# A minibinder against a serine aminopeptidase S33 domain-containing protein

The target was a serine aminopeptidase S33 domain-containing protein from the Terrabacteria group.

Target sequence: MIKFQEAVIQTHIQSDGYQTHYRLWGQSKGGDVIVLLHGGISHSAWQAPLGEGIVSKSEISFIAVDRRGSGLNLVNRGHLPSKEREIEDMVSFIRSLQGSYTRIHLAGWCFGAQVATIVASVLEAEGILSSFLMIAPGFAFQERYSDVLRLTKYAMTEVLKEFDLNPVPTHAFMPVPLQPTDFTDQVDWHDFVVKDDLRLWKVTESTYKVWSELADWSLLALSEISKLPVLAVFGSKERLVDNDCVKQMVQERVKSPVIQMETLETGHAVQFDEPEKLAEIVTSFVTSVRR

Starting binder sequence: KKEVKEELRKFLKEAVSSIEDIDVEENYPAAKLFLKALVKKLLEELKNSPDPERNKFLMEEVRRFIVENISRLLSKEKIEAIIDEVMDEVE

The two are predicted to dock like this:
């Protein structure tokens, strides 16, 4: 059974009083920090292999943030009230790190890369970020997985229509349509995902709407990134994301003068399958783009 | 088309039989409605598609979703009842 690593757990208090938890590997001050946003149903601990790899190879610090309603953020678990709240939470957190680190790099994995794209687009003109990293970014899904998503989106729509017509007094939580084999072929990681009490098994129906709105916004936000150096990392054995489609989107929409693309022989959870190689790529990129 | 419905019923009930017995104490009415709609849509897709590889893939993905995720929100008995209800309604 894979266990969580020895990260320092800290909190950031949002403008509405919500406590956002994050996991820190490395130093609390000084040098470069990479701040990573997790995917839809995961949380900061899923990035521990990457964080450990980074600090073992470099002086770069790594922060993985639990997004509102995810991971250690137990208040209103599985609920995200609006797309604006999600972006403000992450922008507020990154701004709180100014003065603590010399350079701040923003990263995202899967859906977290979509959220991070919006955050990067908001912060680019402020000069707060030194680079932007996308790991297995979830902008487009393979055709066969898109068929599965079509079934689940249909089901979601029918539930929402039913609740509009016949409101019920109980929780409006929906199941999450992601499975352990969506992320990796490694059996030990399947066991981890199945037994992970911190991953989201269900979310509110409004959270599904917010996720859809964030996905749409992230596509527009790609075209607003024009200065930050960008790294995109893909898994060649990926069964979820359409790597060719996403590579094309990044190449066509991102206007940055530096765009680096790397592919590893991994599934969707690159940090599960090849944490050491991912850490090498990430640290090399961050070092190369220093100002 | 009737053959597709009975094939899907058998497939899904076999999947339910493999679910571990877990006490699910909370009532999730949205999950019940979600499962109903999911199974109805899957059946519609199978009836309207001639592609056996796509159909096999969709059936397997829905099976895994029921066994590995929905089983955390609905009891085994409730899932089986919903599948039977859907199949009876689509006549």
């Amino acid at each position: 059974m894979i266990k969580f690593q020895e990260a320092v757990i800290q909190t950031h208090i949002q403008s509405d009083g919500y406590q956002t938890h994050y996991r820190l590997w490395g130093q609390s001050k000084g040098g470069d920090v990479i701040v990573l946003l997790h995917g839809g149903i995961s949380h900061s601990a899923w990035q521990a292999p990457l964080g450990e790899g980074i600090v073992s190879k470099s002086e770069i610090s790594f922060i993985a943030v639990d997004r509102r309603g995810s991971g250690l953020n137990l208040v209103n678990r599985g609920h995200l009230p609006s797309k604006e709240r999600e972006i403000e939470d992450m922008v507020s957190f990154i701004r709180s790190l100014q003065g603590s680190y010399t350079r701040i790099h923003l990263a995202g994995w899967c859906f977290g890369a979509q959220v991070a794209t919006i955050v990067a687009s908001v912060l680019e003109a402020e000069g707060i970020l030194s680079s932007f990293l996308m790991i297995a970014p979830g902008f487009a899904f393979q055709e066969r997985y898109s068929d599965v998503l079509r079934l689940t989106k249909y089901a979601m729509t029918e539930v929402l229509k039913e609740f509009d017509l016949n409101p019920v007094p109980t929780h409006a939580f929906m199941p999450v349509p992601l499975q352990p084999t969506d992320f990796t072929d490694q059996v030990d990681w399947h066991d981890f995902v199945v037994k992970d009490d911190l991953r989201l098994w269900k979310v509110t129906e409004s959270t599904y709407k917010v996720w859809s709105e964030l996905a749409d916004w992230s596509l527009l936000a790609l075209s607003e990134i024009s200065k930050l150096p960008v790294l995109a990392v893909f898994g060649s054995k990926e069964r979820l994301v359409d790597n060719d489609c996403v590579k094309q989107m990044v190449q066509e929409r991102v206007k940055s003068p530096v765009i680096q693309m790397e592919t590893l022989e991994t599934g969707h959870a690159v940090q599960f399958d090849e944490p050491e190689k991912l850490a090498e790529i990430v640290t090399s990129f961050v070092t190369s783009v220093r100002r | 088309k009737k053959e597709v419905k009975e094939e899907l019923r058998k497939f899904l009930k076999e999947a339910v039989s493999s679910i571990e017995d877990i006490d699910v104490e909370e009532n999730y009415p949205a999950a019940k409605l979600f499962l109903k709609a999911l199974v109805k849509k899957l059946l519609e897709e199978l009836k309207n598609s001639p592609d056996p590889e796509r159909n096999k893939f969709l059936m397997e993905e829905v099976r895994r979703f029921i066994v590995e995720n929905i089983s955390r929100l609905l009891s085994k008995e409730k899932i089986e009842a919903i599948i039977d209800e859907v199949m009876d309604e689509v006549e």

All structures and effects on binding described here were computed, and are best read as plausible estimates rather than measurements.

## Helix 3 and the target loop around Gln179

The first mutant combined Lys41His/Phe57Tyr/Leu58Tyr/Phe65Leu. In the starting binder, Lys41 on helix 2 lay against target Leu151 and Tyr154. On helix 3, Phe57 and Leu58 met the target helix around Val148, while Phe65 covered target Pro175, Val176, Pro177 and Gln179. The predicted effect was strongly negative. No reliable binding arrangement emerged, and no single mutation could be blamed.

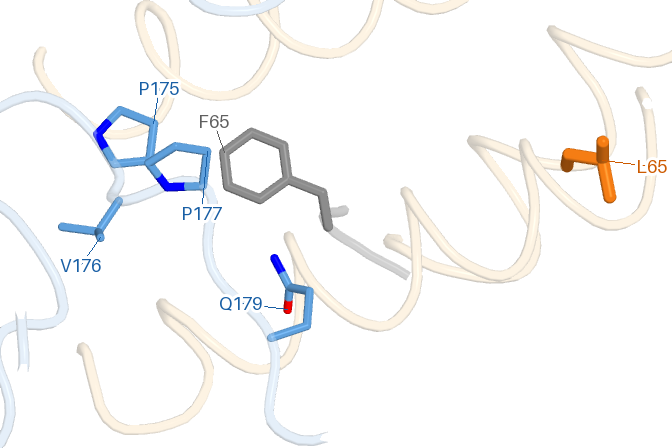
Phe65Leu overlaid on the starting pose near Pro175, Val176, Pro177 and Gln179, with the old side chain gray, the new one orange and target residues blue. These views use one predicted model apiece and draw its polar contacts as dashes; only those that persist from model to model count as bonds in the text.

Arg64Asn replaced a helix 3 arginine that touched target Gln179, hydrogen-bonded to Thr181 and formed a salt bridge with Asp182. Its predicted effect was positive, and this mutant became the parent, the design on which further mutations were made. Asn64 only grazed Gln179, while binder Asn69 shifted its hydrogen bond from the backbone of target Val176 to that of Leu178 and reached Trp201. The contacts did not clearly explain why giving up a salt bridge helped.

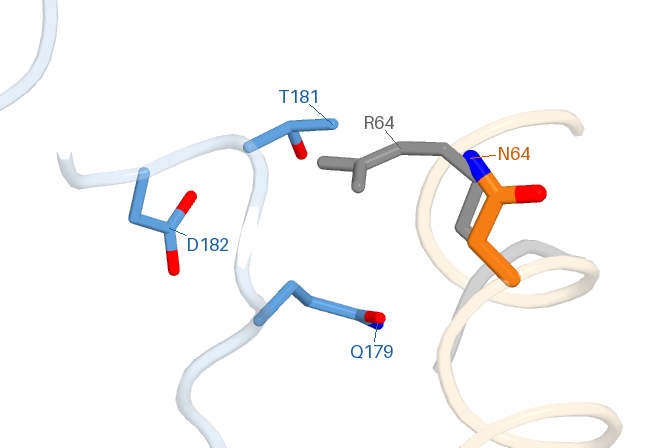
Arg64Asn beside target Gln179, Thr181 and Asp182.

In Glu61Asp/Arg72Gly, both mutations lay on helix 3. Glu61 had contacted target Val148 and Gln179, close to the like charge of Asp182, and Arg72 had rested on target Trp201 while hydrogen-bonding to the Val194 backbone. The pair had a large negative predicted effect. Asp61 kept the Val148 contact, but Gly72 made no lasting contact, suggesting that uncovering Trp201 was costly.

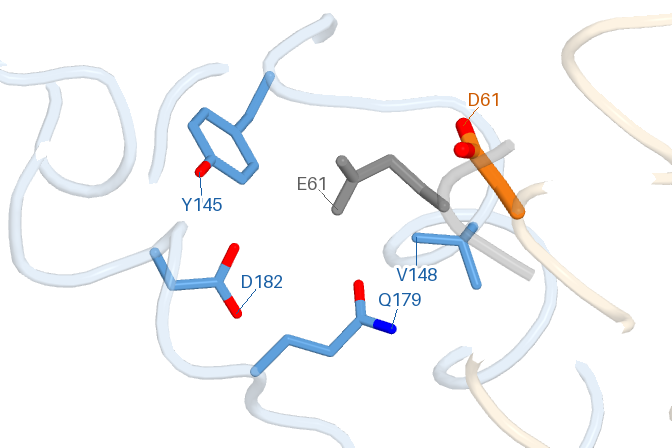
Glu61Asp with target Tyr145, Val148, Gln179 and Asp182.

Glu61Asp/Ile70Leu again shortened the acid beside target Val148, and also altered a helix 3 isoleucine that sat against target Pro175. Here the predicted effect was strongly negative, and the binder could not be placed with confidence. Leucine branches differently from isoleucine and may have fitted the proline poorly, although neither mutation was isolated.

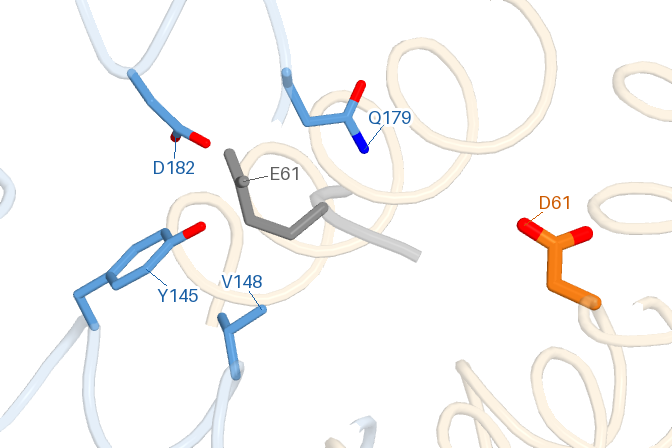
Glu61Asp overlaid on the parent's pose near target Val148, Gln179 and Asp182.

## Around target Trp201 and Pro175

Arg72Gly alone removed the binder side chain spanning target Val194 and Trp201. The effect was predicted to be strongly negative. Gly72 engaged nothing steadily, and binder Tyr28 and Asn69 lost contacts with target Lys202 and Leu178, respectively. The tryptophan probably needed a sizeable neighbor, and glycine also tends to weaken helices. This mutation could by itself account for the Glu61Asp/Arg72Gly result.

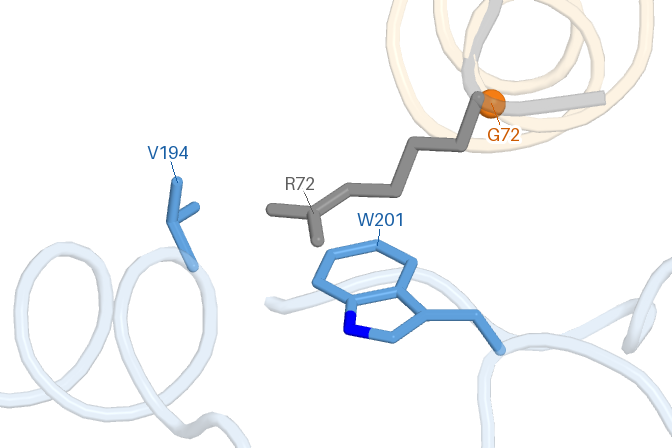
Arg72Gly opposite target Val194 and Trp201.

Arg72Gly/Leu73Phe coupled the same truncation with a change at the adjacent leucine, which had touched target Pro175 and Lys202. The predicted effect was negative, though less so than for Arg72Gly alone. Gly72 remained disengaged, but Phe73 kept the leucine's partners and added target Met174 and Trp201. Its ring apparently restored some of the missing packing.

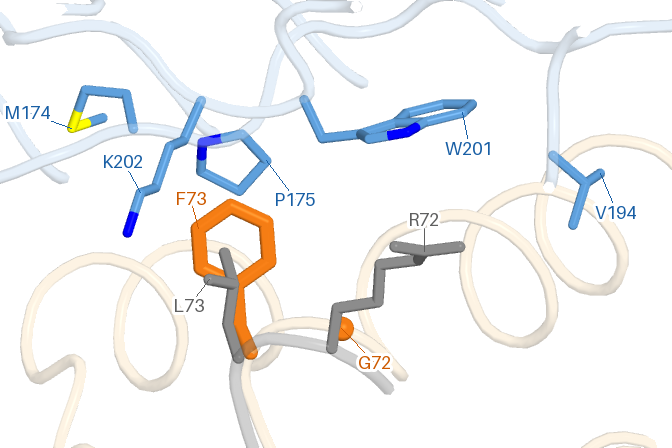
Arg72Gly/Leu73Phe among target Met174, Pro175, Val194, Trp201 and Lys202.

Phe65Leu, now on its own, exchanged the binder ring lying across target Pro175, Val176 and Pro177 for a smaller aliphatic group. A large negative predicted effect followed, with no dependable model of the complex. Aromatic faces stack well on prolines, and hydrophobicity alone seemed an inadequate substitute. This change may also have been enough to undermine the first mutant.

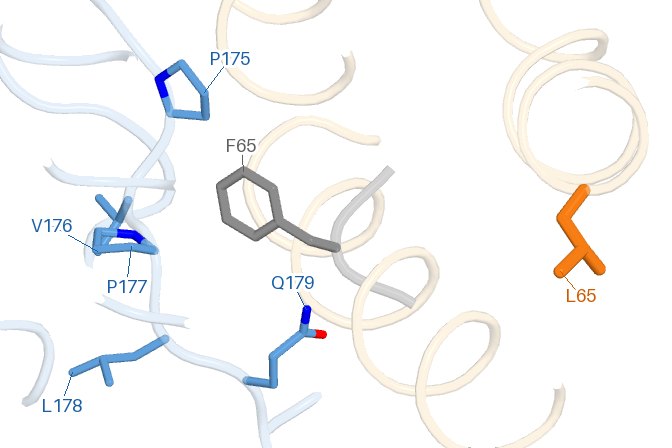
Phe65Leu overlaid on the parent's pose along target residues Pro175 to Gln179.

Ile22Arg/Glu68Tyr changed a binder loop residue with no persistent target contact and a helix 3 glutamate that only brushed target Gln179 and Trp201. The predicted effect was positive, and both mutations passed into the parent. Arg22 stayed out of the interface, whereas Tyr68 settled against target Pro180 and Val194 and made a backbone hydrogen bond with Arg199. Binder Arg72 also gained a salt bridge to target Asp197. Covering this nonpolar patch was the likelier source of the gain, but the tyrosine was not tested separately.

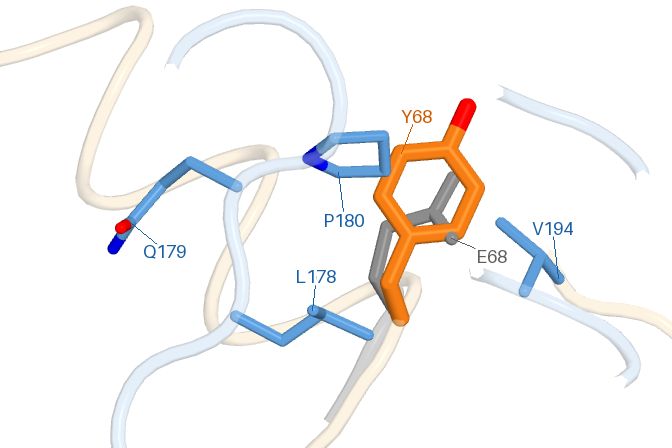
Glu68Tyr near target Leu178, Gln179, Pro180 and Val194.

## Helix 2, its preceding loop and their neighbors

Tyr28Leu/Phe34Ile/Arg54Leu/Phe65Tyr ranged across the binder. Tyr28 in the loop had met target Phe173 and Lys202, and Phe34 on helix 2 had nestled among target Thr152, Ala155, Met156, Val159 and Pro175. Arg54 had paired with target Asp147, and Phe65 had covered Pro175 to Pro177. Together the mutations had a strongly negative predicted effect.

Leu28 retained its partners, but Ile34 lost Thr152 and Ala155, and Leu54 gave up the salt bridge. Tyr65 hydrogen-bonded to the target loop while leaving Pro175. Any of these losses could have contributed.

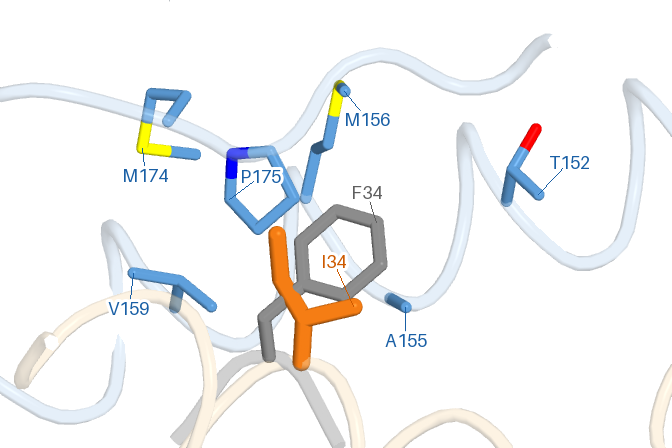
Phe34Ile with target Thr152, Ala155, Met156, Val159, Met174 and Pro175.

Pro29Leu/Leu42Met altered a binder loop proline without a stable target partner and a helix 2 leucine at the edge of target Leu151. The predicted effect proved strongly negative. Met42 remained peripheral, and although Leu29 reached target Phe163, neighboring Tyr28 came away from target Phe173 and Lys202. The proline's rigidity may have held that loop in position.

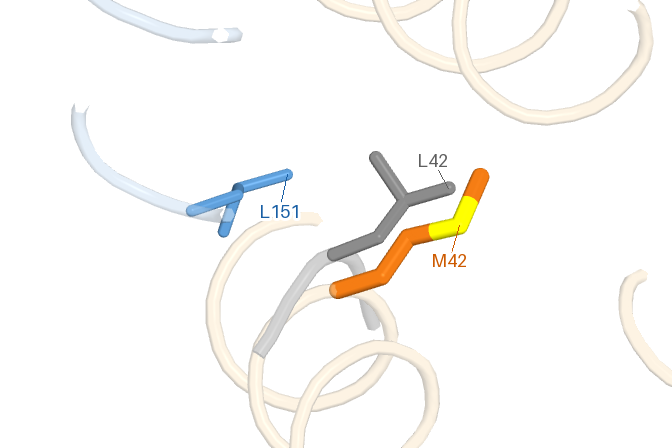
Leu42Met next to target Leu151.

Another mutant carried Tyr28Phe/Lys41Glu/Asn69Arg/Leu73Phe. In the parent, Tyr28 met target Phe173 and Lys202, Lys41 met Leu151 and Tyr154, Asn69 hydrogen-bonded to the Val176 backbone, and Leu73 touched Pro175 and Lys202. The prediction was a large negative effect.

Glu41 preserved its packing, but Phe28 moved to target Pro175, which binder Ile70 and Phe73 no longer touched. Arg69 bonded to the target backbone and reached Trp201, yet brought positive charge near target Arg199. Repulsion and displaced packing were both plausible causes.

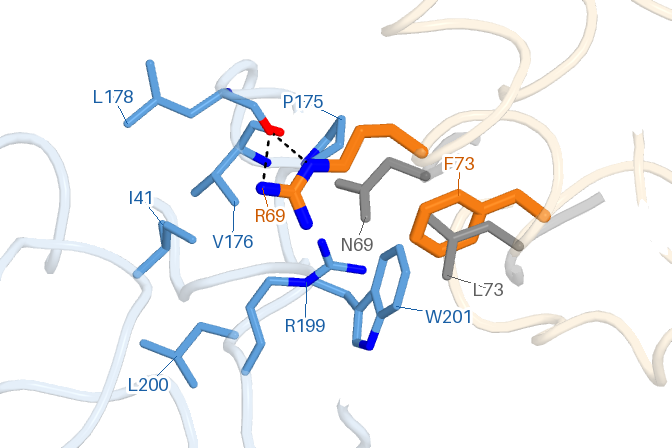
Asn69Arg/Leu73Phe near target Pro175, Val176, Leu178, Arg199 and Trp201.

## Along helix 3, from target Arg144 to Trp201

Phe57Tyr/Glu61Asp/Asn69Ser/Leu73Phe ran along helix 3. Phe57 had leaned on target Arg144 and Val148, while Glu61 had touched Val148 and paired with Arg239, close to Asp182. Asn69 had bonded to the target's Val176 backbone, and Leu73 had met Pro175 and Lys202. With a positive predicted effect, this mutant became the parent.

Tyr57 stayed on target Arg144, which now formed salt bridges with binder Asp61 and Glu60. Asp61 also hydrogen-bonded to target Gln179, Ser69 preserved the backbone bond, and Phe73 lay against Trp201 and Lys202. Charge pairing and aromatic packing may both have helped, but their shares could not be separated.

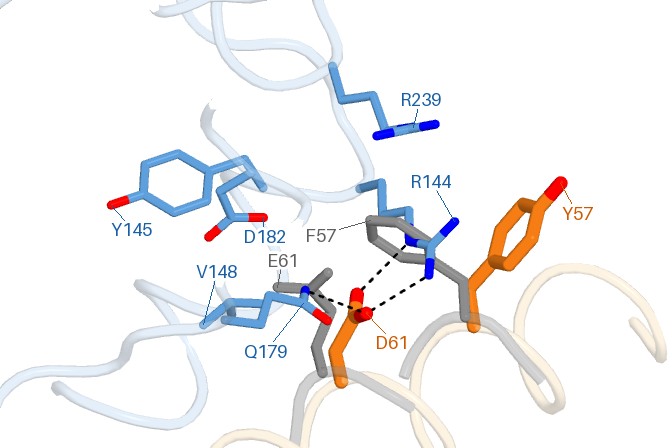
Phe57Tyr/Glu61Asp with target Arg144, Val148, Gln179, Asp182 and Arg239.

Asp61Glu lengthened the binder acid that engaged target Arg144, Val148 and Gln179. Its predicted effect was neutral, so the parent kept Asp61. Glu61 lost the salt bridge and approached target Asp182, but binder Tyr57 gained a hydrogen bond to Asp182 and contact with Val148, perhaps in compensation. Asp61 alone was therefore unlikely to explain the preceding gain, and the tolerance for either acid cast more suspicion on the earlier Ile70Leu.

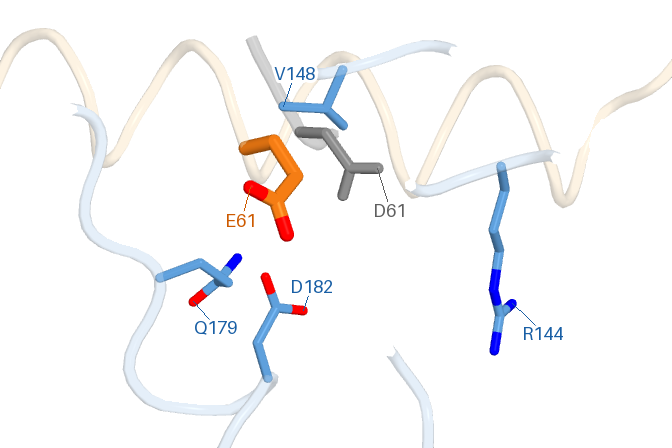
Asp61Glu beside target Arg144, Val148, Gln179 and Asp182.

Glu45Asp/Val62Ile/Phe65Thr/Ser69Asp involved both contacting helices of the binder. Glu45 had paired with target Arg150 and touched Leu151, which Val62 scarcely reached, while Phe65 and Ser69 had held the target loop around Val176. The predicted effect was negative by a wide margin.

Asp45 kept its salt bridge and Ile62 met Leu151 more fully, but Thr65 and Asp69 traded the former loop contacts for hydrogen bonds to Gln179. As with Phe65Leu, loss of the ring was a likely cause, possibly compounded by the missing backbone bond.

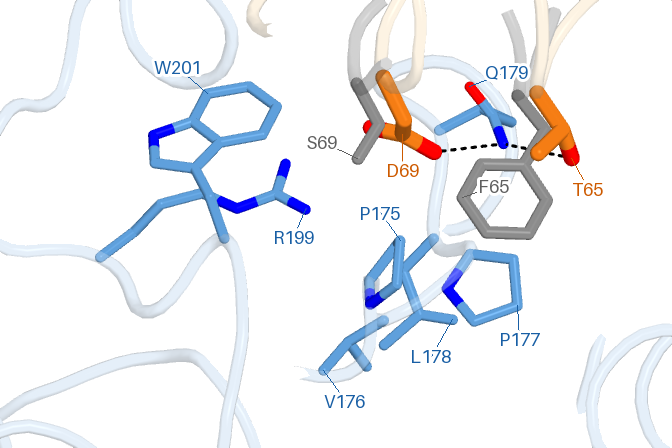
Phe65Thr/Ser69Asp near target residues Pro175 to Gln179, Arg199 and Trp201.

Asn64Tyr/Arg72Tyr replaced the binder asparagine hydrogen-bonded to target Gln179 and the arginine that engaged target Asp197 and Trp201. The effect was predicted to be neutral, and the parent was retained. Tyr64 rested on Gln179 and Pro180, while Tyr72 lost the salt bridge but still covered Trp201. Set against Arg72Gly, this suggested that bulk mattered more than charge at position 72, although Tyr64 could have masked a loss.

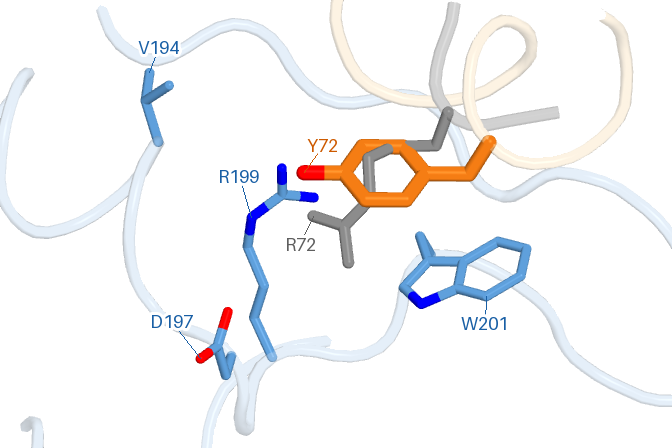
Arg72Tyr with target Val194, Asp197, Arg199 and Trp201.

## The interface as a whole

The best design carried Ile22Arg/Phe57Tyr/Glu61Asp/Asn69Ser/Leu73Phe together with Arg64Asn/Glu68Tyr, and their combined predicted effect relative to the start was strongly positive.

Final binder sequence: KKEVKEELRKFLKEAVSSIEDRDVEENYPAAKLFLKALVKKLLEELKNSPDPERNKYLMEDVRNFIVYSISRFLSKEKIEAIIDEVMDEVE

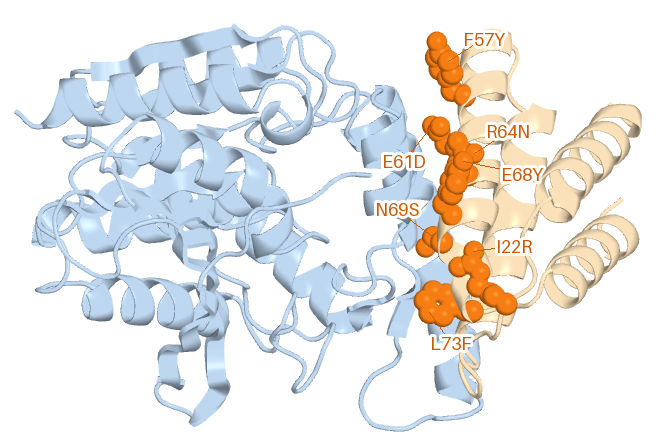
The final complex, with the target pale blue, the binder pale orange and side chains differing from the start as orange spheres.

The predictions favored a binder with phenylalanine at position 65, over target Pro175 to Pro177, and a large side chain at 72, against target Trp201. Single mutations supported both preferences. Less direct evidence favored binder Phe34 against the target helix, Ile70 on Pro175, Tyr68 over Pro180 and Val194, Phe73 beside Trp201, and an intact Tyr28 and Pro29 in the binder loop.

Among the binder's polar positions, the predictions accepted either acid at 61, preferred asparagine to arginine at 64, and leaned toward a small neutral hydrogen-bonding residue at 69, facing the target's Val176 backbone. They argued most clearly against leucine at 65 and glycine at 72. Tyrosine or threonine at 65 and either charge at 69 also looked best avoided, though these appeared only alongside other mutations.